# Side-chain swaps in a nanobody against a DUF507 protein

The target is a bacterial DUF507 domain-containing protein: MRLKDEQIARLAERLLEGLTAAGLITLKAERGKILDGIRRAVATDIKGEEELEKEAERLLEQTLRSMGSGAGIDRHRMLKMIKDKLAKDRGVVL

The starting nanobody, numbered sequentially along its chain: QVQLQESGGGLVQPGGSLRLSCAASGFTLDLIFESWVRQAPGEGREWVSDINGDTGSPYYADSVKGRFTIARDNVKNTLYLLMDSLKSDDTAVYYCARLDLDSGRRRLIAYWGQGTQVTVSS

Here is the predicted structure of the unmutated complex.
């Protein structure tokens, strides 16, 4: 999934509001600087997920060539199983 | 080198039951999934069931749902297919297949067994 910068900014505002309301953080710095930090972290996570997706698609193509279409397993389920394994191996939550 | 060996096939009457086994031997990597695939005389291969290597979540083809159960014994490194209420249409050679991730070489490796014959004869 790819979000535009405006959508990322809105997500960062909702995350900050949620964390503050839950008592999980207390603002000790200028709100704008904290929002910029959250926005950058969200953008970094989106890029990481995109790279993992690309790797899973590459491995899926290899699977289709090596096992053949005769295995009959749904492509979307195979992709999900590969993605989940890669995420687990890398310590990433999807 | 991983080797897969199926067993447990045989001749059974309609309505009967069988348990197929697929023993894996040799070095193994990160298991993605295992599956059962069957091939009836004169036909192509038909997917029967698979099981997720991490979650153990099973999936079944509509033709066998409710009659077959896939299970994995991690200690014995063995995959099972419990077949109940067998019909003549289930007559086939049953193969197990396994897909592993070799994360060090960034590739997937597929293994196939040699097959075991199941014959349901009225």
């Amino acid at each position: 999934m790819r979000l535009k910068d405006e959508q990322i900014a809105r997500l960062a505002e909702r995350l900050l509001e949620g964390l503050t309301a839950a008592g999980l953080i207390t603002l000790k710095a200028e709100r704008g600087k904290i929002l910029d930090g959250i926005r950058r972290a969200v953008a970094t996570d989106i890029k990481g997920e995109e790279e993992l997706e690309k790797e899973a698609e590459r491995l899926l193509e290899q699977t289709l060539r090596s096992m053949g279409s005769g295995a009959g397993i749904d492509r979307h389920r195979m992709l999900k199983m590969i993605k989940d394994k890669l995420a687990k191996d890398r310590g990433v939550v999807l | 080198q991983v080797q897969l060996q199926e067993s447990g096939g045989g001749l059974v009457q309609p309505g009967g039951s069988l348990r197929l086994s697929c023993a894996a031997s040799g070095f193994t990597l990160d298991l993605i999934f295992e599956s059962w695939v069957r091939q009836a005389p004169g036909e192509g291969r038909e997917w029967v069931s698979d099981i997720n290597g991490d979650t153990g979540s099973p999936y079944y083809a509509d033709s066998v749902k409710g009659r077959f159960t896939i299970a994995r014994d991690n200690v014995k490194n063995t995959l099972y297919l419990l077949m109940d209420s067998l019909k003549s249409d289930d007559t086939a050679v049953y193969y197990c297949a396994r897909l592993d991730l070799d994360s060090g070489r960034r590739r997937l490796i597929a293994y196939w067994g040699q097959g075991t014959q199941v014959t349901v004869s009225s």

All structures and binding outcomes here are computational predictions, and none has been measured.

## Design 1: Phe33 to Leu, Leu101 to His

Problem: The binder's Phe33 rests on target Ile73, Met78 and Met81, and its Leu101 on target Lys85 and Leu86. What do these swaps do?

Solution: They are predicted to be tolerated, but are not kept. Leu33 loses target Met78 and His101 only grazes the surface, so the contacts leave the tie unexplained.

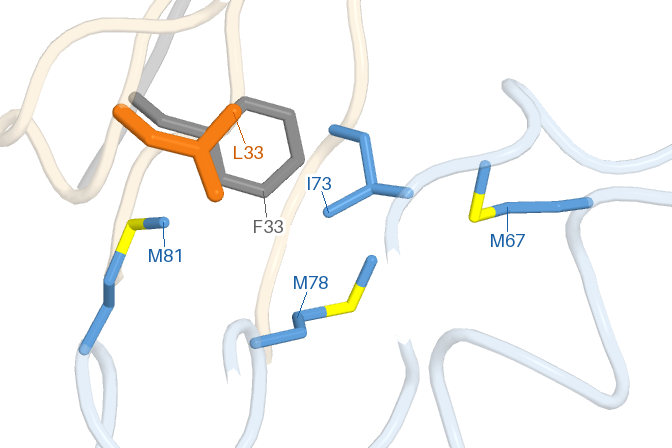
Phe33 to Leu near target Ile73, Met78 and Met81, with the old side chain gray, the new orange and the target blue. Only one of the repeated predictions is pictured each time, with dashes for its possible hydrogen bonds; the text goes by what most predictions agree on, which may be fewer bonds.

## Design 2: Phe33 to Pro, Arg107 to Leu

Problem: Phe33 in CDR1 covers that hydrophobic patch, while Arg107 in CDR3 brushes target Leu59. How do proline and leucine fare?

Solution: The design ranks worse. It cannot be placed reliably on the target, so contacts offer no explanation.

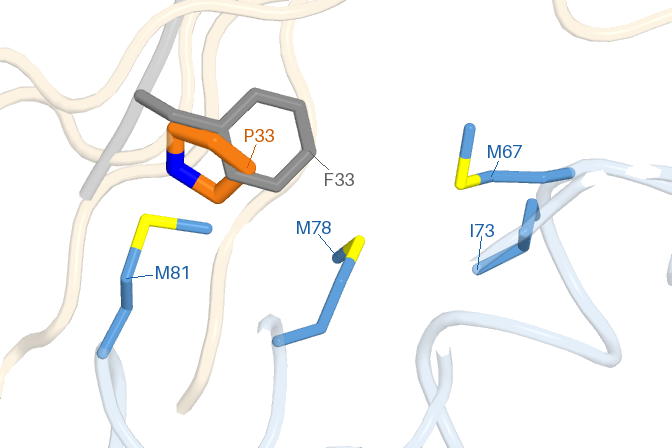
Phe33 to Pro beside target Ile73, Met78 and Met81.

## Design 3: Ile32 to Phe, Arg106 to Tyr

Problem: Ile32 touches target Met81 and Lys85. Arg106 in CDR3 pairs with target Glu55 but sits near positive Arg58. Do aromatics suit these spots?

Solution: The pair is predicted to improve binding and is carried forward. Phe32 meets target Ile82 and Lys85. Tyr106 lies against target Glu55, Leu59 and Leu86 and hydrogen-bonds to Arg90. Broader packing and less repulsion may contribute.

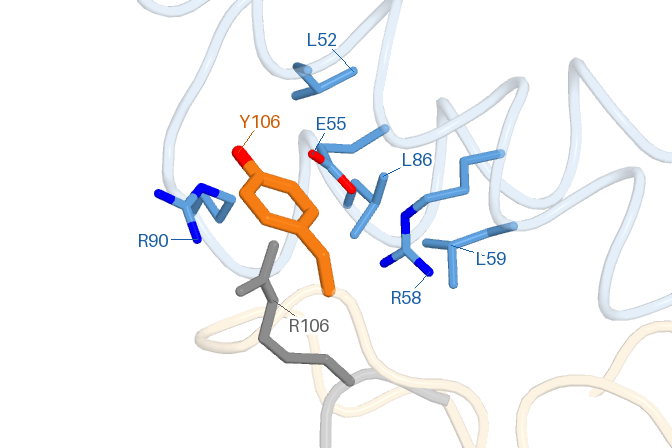
Arg106 to Tyr among target Glu55, Arg58 and Arg90.

## Design 4: Leu101 to Lys, Arg107 to Tyr

Problem: In CDR3, Leu101 contacts target Leu59, Lys85 and Leu86, and Arg107 skims Leu59. What follows from changing both?

Solution: A weaker binder is expected. Lys101 forms a salt bridge with target Asp89 but leaves both leucines, and binder Ser103 loses its hydrogen bonds. Those losses probably outweigh the bridge.

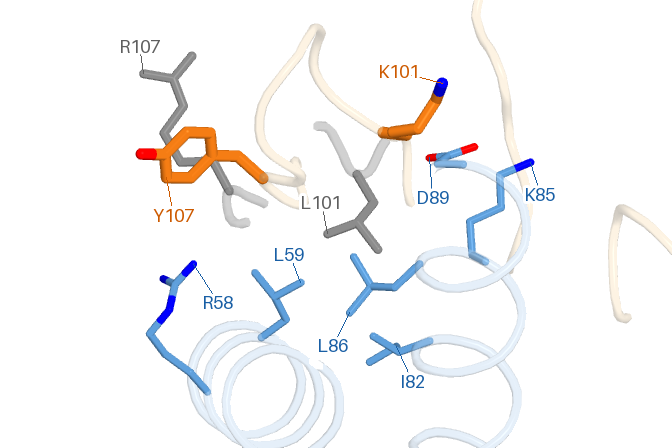
Leu101 to Lys and Arg107 to Tyr near target Leu59 and Asp89.

## Design 5: Phe32 to Ile, Leu101 to Tyr

Problem: Phe32 sits on target Ile82 and Lys85, and Leu101 spans target Leu59, Lys85 and Leu86. Does it matter which position is aromatic?

Solution: The ranking hardly moves, and design 3 stays. Tyr101 hydrogen-bonds to target Asp89 as binder Ser103 releases it, perhaps an even trade.

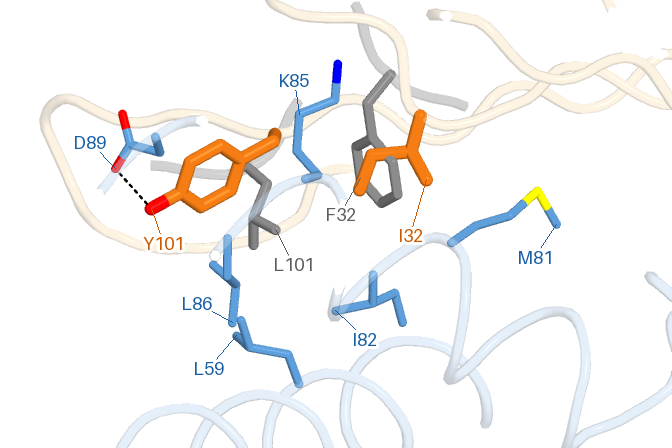
Leu101 to Tyr and Phe32 to Ile around target Lys85 and Asp89.

## Design 6: Phe32 to Ile, Ser103 to Pro, Tyr106 to Arg

Problem: Phe32 touches target Ile82 and Lys85, Ser103 bonds to target Asp89 and Arg90, and Tyr106 also reaches Arg90. What if all three change?

Solution: The swaps are predicted to impair binding. Pro103 makes no lasting contact, and Arg106 keeps only a backbone bond to target Arg58, which suggests a loosened CDR3.

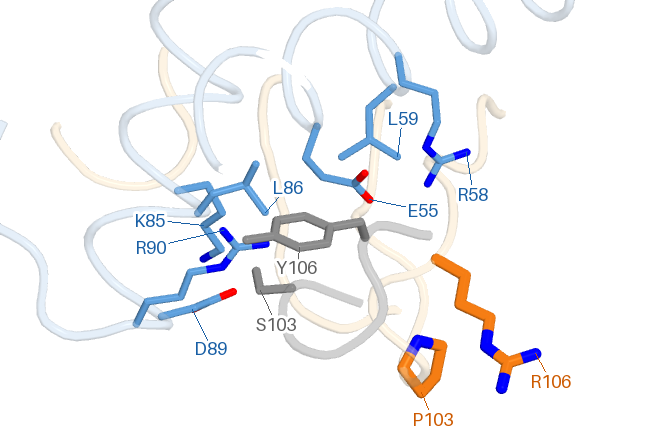
Tyr106 to Arg and Ser103 to Pro near target Arg58, Asp89 and Arg90.

## Design 7: Leu101 to Tyr, Leu108 to Thr

Problem: Leu101 lies on target Leu59, Lys85 and Leu86, and Leu108 against target Gln62 and Thr63. How do hydroxyl-bearing replacements compare?

Solution: This design is predicted to bind more tightly and becomes the best design so far. Tyr101 contacts target Leu59 and Lys85, while Thr108 hydrogen-bonds to target Gln62 and Thr63. A small polar residue plausibly suits this polar stretch of helix.

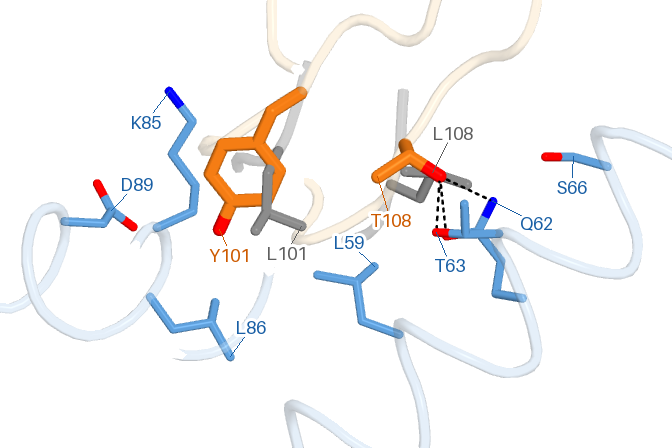
Leu101 to Tyr and Leu108 to Thr with target Gln62, Thr63 and Lys85.

## Design 8: Thr55 to Lys, Thr108 to Leu

Problem: Thr55 in CDR2 has no stable partner, whereas Thr108 bonds to target Gln62 and Thr63. What do longer side chains bring?

Solution: The result ranks worse. Lys55 gains a salt bridge to target Asp84, but Leu108 cannot make threonine's side-chain hydrogen bonds, which may matter more.

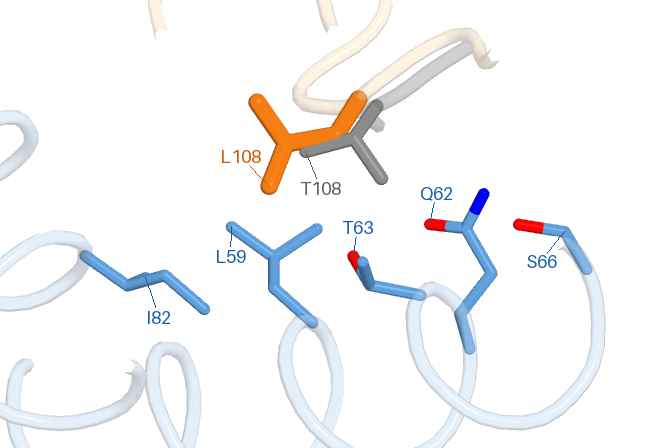
Thr108 to Leu beside target Gln62, Thr63 and Ile82.

## Design 9: Leu31 to Met, Asp50 to Gln

Problem: Leu31 grazes target Lys85, and Asp50 in CDR2 forms a salt bridge with target Arg77. How does the interface respond?

Solution: A much weaker binder is expected. Met31 finds no consistent contact, and Gln50 holds target Arg77 by a hydrogen bond only. The lost charge pairing is a likely cause, though it is not tested alone.

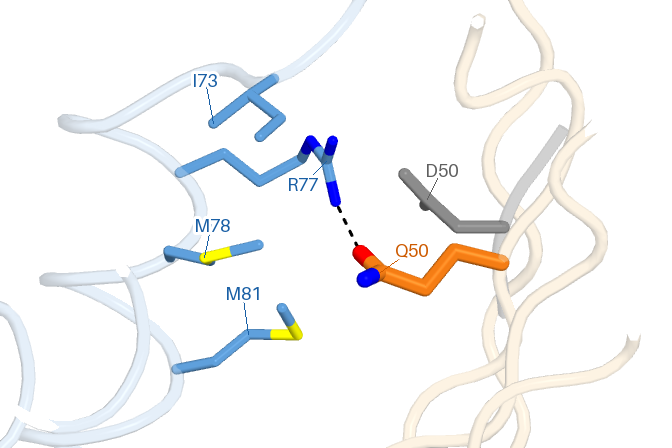
Asp50 to Gln facing target Arg77.

## Design 10: Phe33 to Ile, Leu99 to Ser, Thr108 to Gln

Problem: Between them, Phe33 and Leu99 cover target Met67, Met78 and Met81, while Thr108 bonds to target Gln62 and Thr63. Where does this trio land?

Solution: It ranks far worse. Ile33 loses target Ile73, and Ser99 leaves the methionines. Gln108 gains a hydrogen bond to target Ser66, apparently too little to offset the thinner hydrophobic packing.

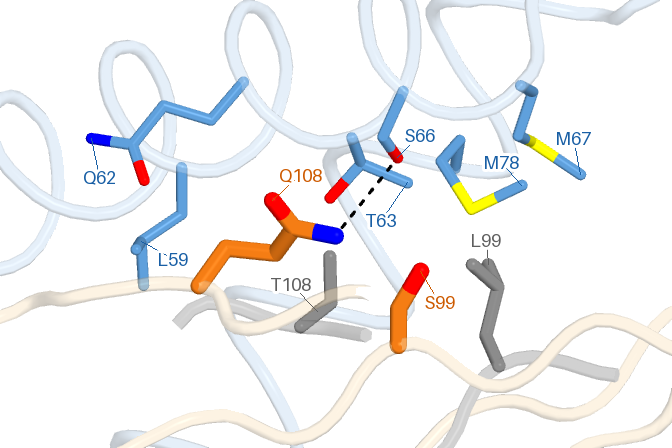
Thr108 to Gln and Leu99 to Ser near target Thr63, Ser66 and Met67.

## Design 11: Phe33 to Gly, Asp54 to Thr, Ala110 to Leu

Problem: Phe33 occupies the hydrophobic patch, Asp54 pairs with target Lys85, and Ala110 touches target Ser66 and Met67. What is the net effect?

Solution: Predicted binding is about unchanged, so design 7 stays. Gly33 nearly loses contact, but Thr54 meets target Asp84 and Lys88, and framework Trp47 settles on target Met67 and Ile73, possibly compensating.

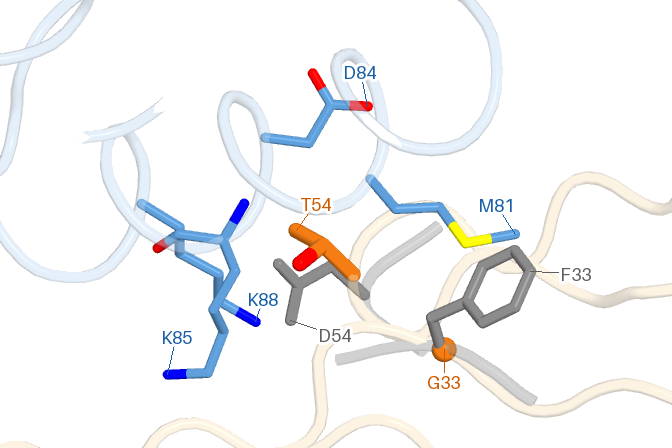
Asp54 to Thr and Phe33 to Gly near target Met81 and Lys88, with the old binder laid onto the new pose.

## Design 12: Asn52 to Phe, Tyr106 to Lys, Arg107 to Tyr

Problem: Asn52 touches target Met81, Tyr106's backbone bonds to target Arg58, and Arg107 leans on target Gln62. How do the replacements perform?

Solution: They are predicted to be very damaging. Each keeps those partners, but binder Phe33 loses target Met81 and binder Asp54 its bridge to Lys85, so the harm may be indirect.

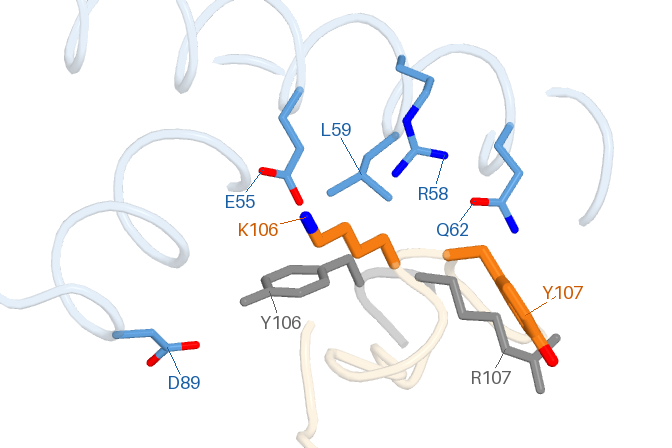
Tyr106 to Lys and Arg107 to Tyr beside target Arg58 and Gln62.

## Design 13: Phe32 to Ile, Tyr59 to Asp, Tyr106 to Arg

Problem: Phe32 contacts target Met78, Met81, Ile82 and Lys85. Tyr59 in CDR2 rests on target Arg77, and Tyr106's backbone holds target Arg58. What happens without these rings?

Solution: The combination is predicted to be advantageous and is carried forward. Ile32 retains most of the packing and Arg106 the backbone bond. Asp59 adds a salt bridge to target Arg77, a plausible but unisolated source of the gain.

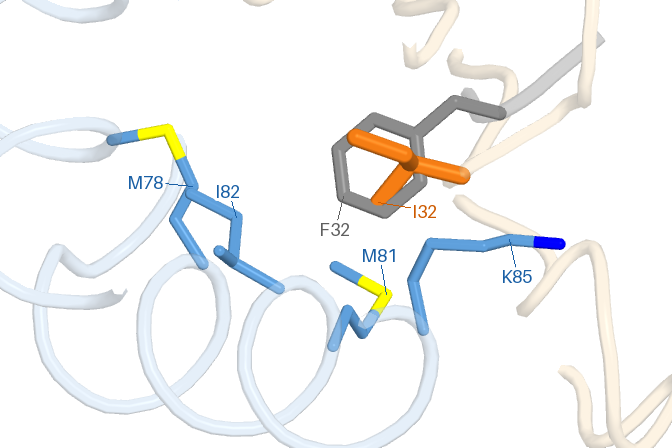
Phe32 to Ile against target Met81, Ile82 and Lys85.

## Design 14: Phe33 to Trp, Arg106 to Glu

Problem: Phe33 now touches target Met67, Ile73, Met78 and Met81, and Arg106 lies near target Arg58. What about a larger ring and a reversed charge?

Solution: The design is predicted to bind more weakly. Trp33 reaches no new partners, and Glu106 approaches target Glu55, perhaps exchanging one repulsion for another.

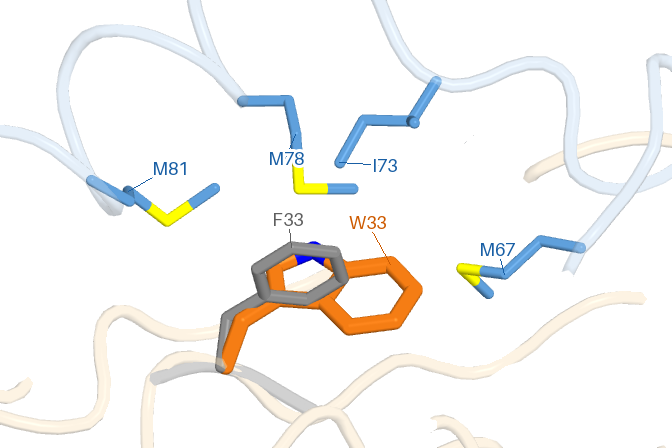
Phe33 to Trp among target Met67, Ile73, Met78 and Met81.

## Design 15: Phe33 to Ile, Arg106 to Ala

Problem: With Phe33 on the same patch and Arg106 beside target Arg58, how do smaller residues do?

Solution: They rank worse. Ala106 preserves the backbone bond, but Ile33 loses target Met67 and Met78, and binder Asn52 its bond to target Asp84. These losses seem to go uncompensated.

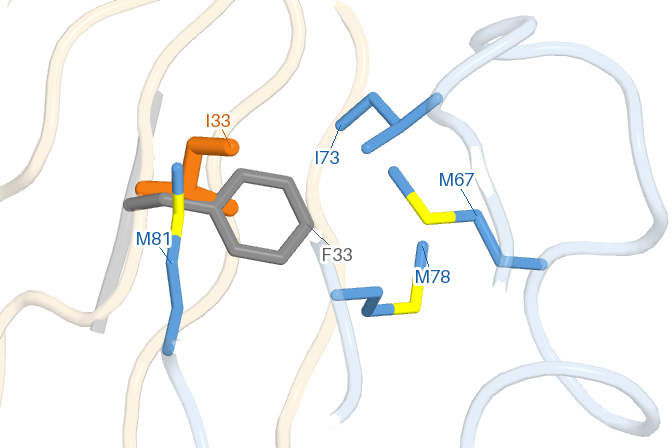
Phe33 to Ile near target Met67 and Met78.

## Design 16: Asp50 to Gly, Asn52 to Asp

Problem: Asp50 pairs with target Arg77, and Asn52 hydrogen-bonds to target Asp84. What does moving the acid along CDR2 do?

Solution: The move is predicted to impair binding. Gly50 lets go of the target, and Asp52 sits near target Asp84, so an attraction probably gives way to a repulsion.

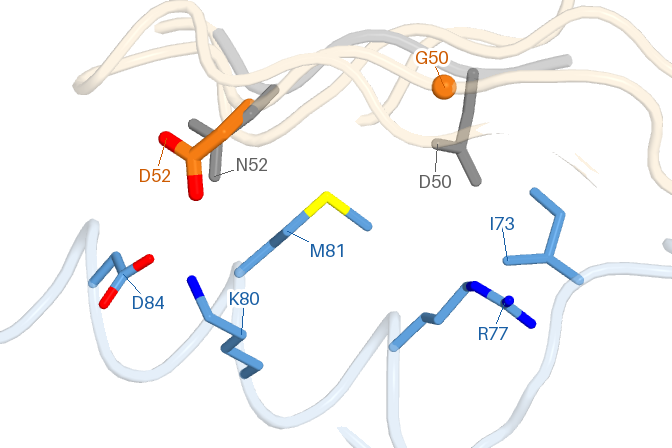
Asn52 to Asp and Asp50 to Gly near target Arg77 and Asp84.

## Design 17: Phe33 to Leu, Thr108 to Gly

Problem: Phe33 covers the target's methionines and Ile73, while Thr108 touches target Leu59 and bonds to Thr63. What comes of trimming both?

Solution: Far weaker binding is predicted. Leu33 loses target Met67 and Ile73, and Gly108 keeps only a backbone bond to target Gln62. Since Leu33 is tolerated in design 1, suspicion falls on Gly108, although the backgrounds differ.

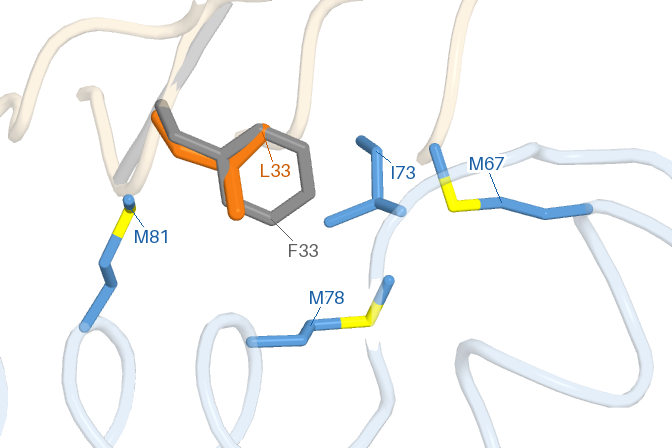
Phe33 to Leu near target Met67 and Ile73.

## Design 18: Phe33 to Gly, Asp54 to Thr, Arg107 to Thr

Problem: Phe33 fills the patch, Asp54 bridges target Lys85 and Lys88, and Arg107 skims target Leu59 and Gln62. How does this set compare?

Solution: It ranks about level and is not kept. Gly33 only brushes target Met81, but Thr54 rests on target Asp84 and Lys88, and Thr107 hydrogen-bonds to target Gln62, which may balance the losses.

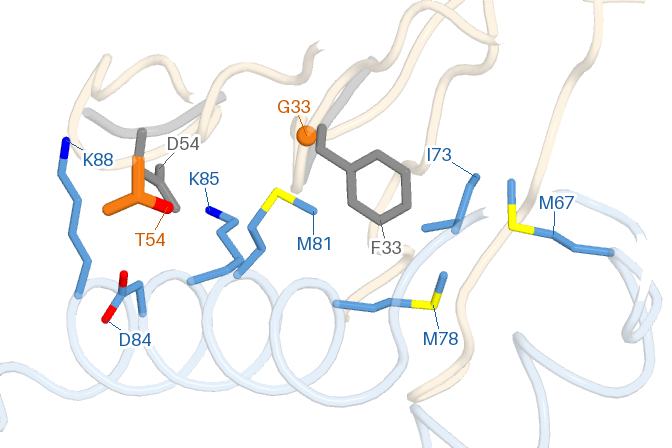
Asp54 to Thr and Phe33 to Gly near target Met81, Asp84 and Lys88.

## What this target wants

Design 13 is the best overall: QVQLQESGGGLVQPGGSLRLSCAASGFTLDLIFESWVRQAPGEGREWVSDINGDTGSPDYADSVKGRFTIARDNVKNTLYLLMDSLKSDDTAVYYCARLDYDSGRRRTIAYWGQGTQVTVSS

It differs from the start by Tyr59 to Asp, Leu101 to Tyr and Leu108 to Thr, and ranks far better, with moderate confidence in its modelled interface.

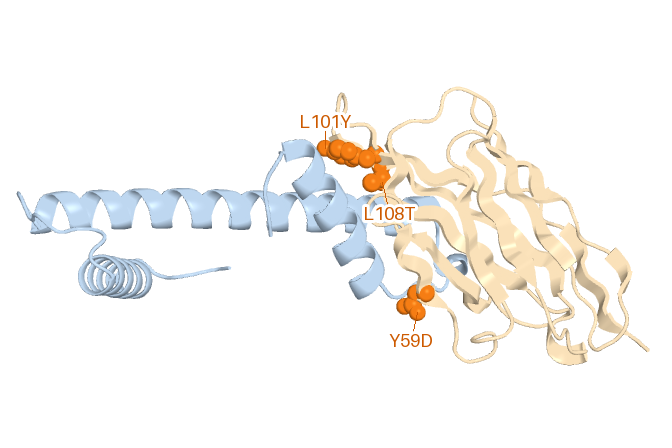
The final complex, with the target pale blue, the binder pale orange and side chains that differ from the start as orange spheres.

The predictions favor acids at binder positions 50 and 59 around target Arg77, and neutral Asn52 beside target Asp84. In CDR3 they favor Thr108 against target Gln62 and Thr63, hydrophobic Leu99 nearby, and Tyr101 across target Leu59 and Lys85. Position 106 holds target Arg58 through its backbone with every side chain tried.

In CDR1, Ile32 and Phe33 cover the target's methionine-rich surface. No design replacing Phe33 ranks better, though glycine is tolerated in combinations that include Thr54.

Because the swaps come in groups, individual roles remain inferences. Still, the predictions argue against removing the charge at 50, placing an acid at 52 or 106, or replacing Thr108.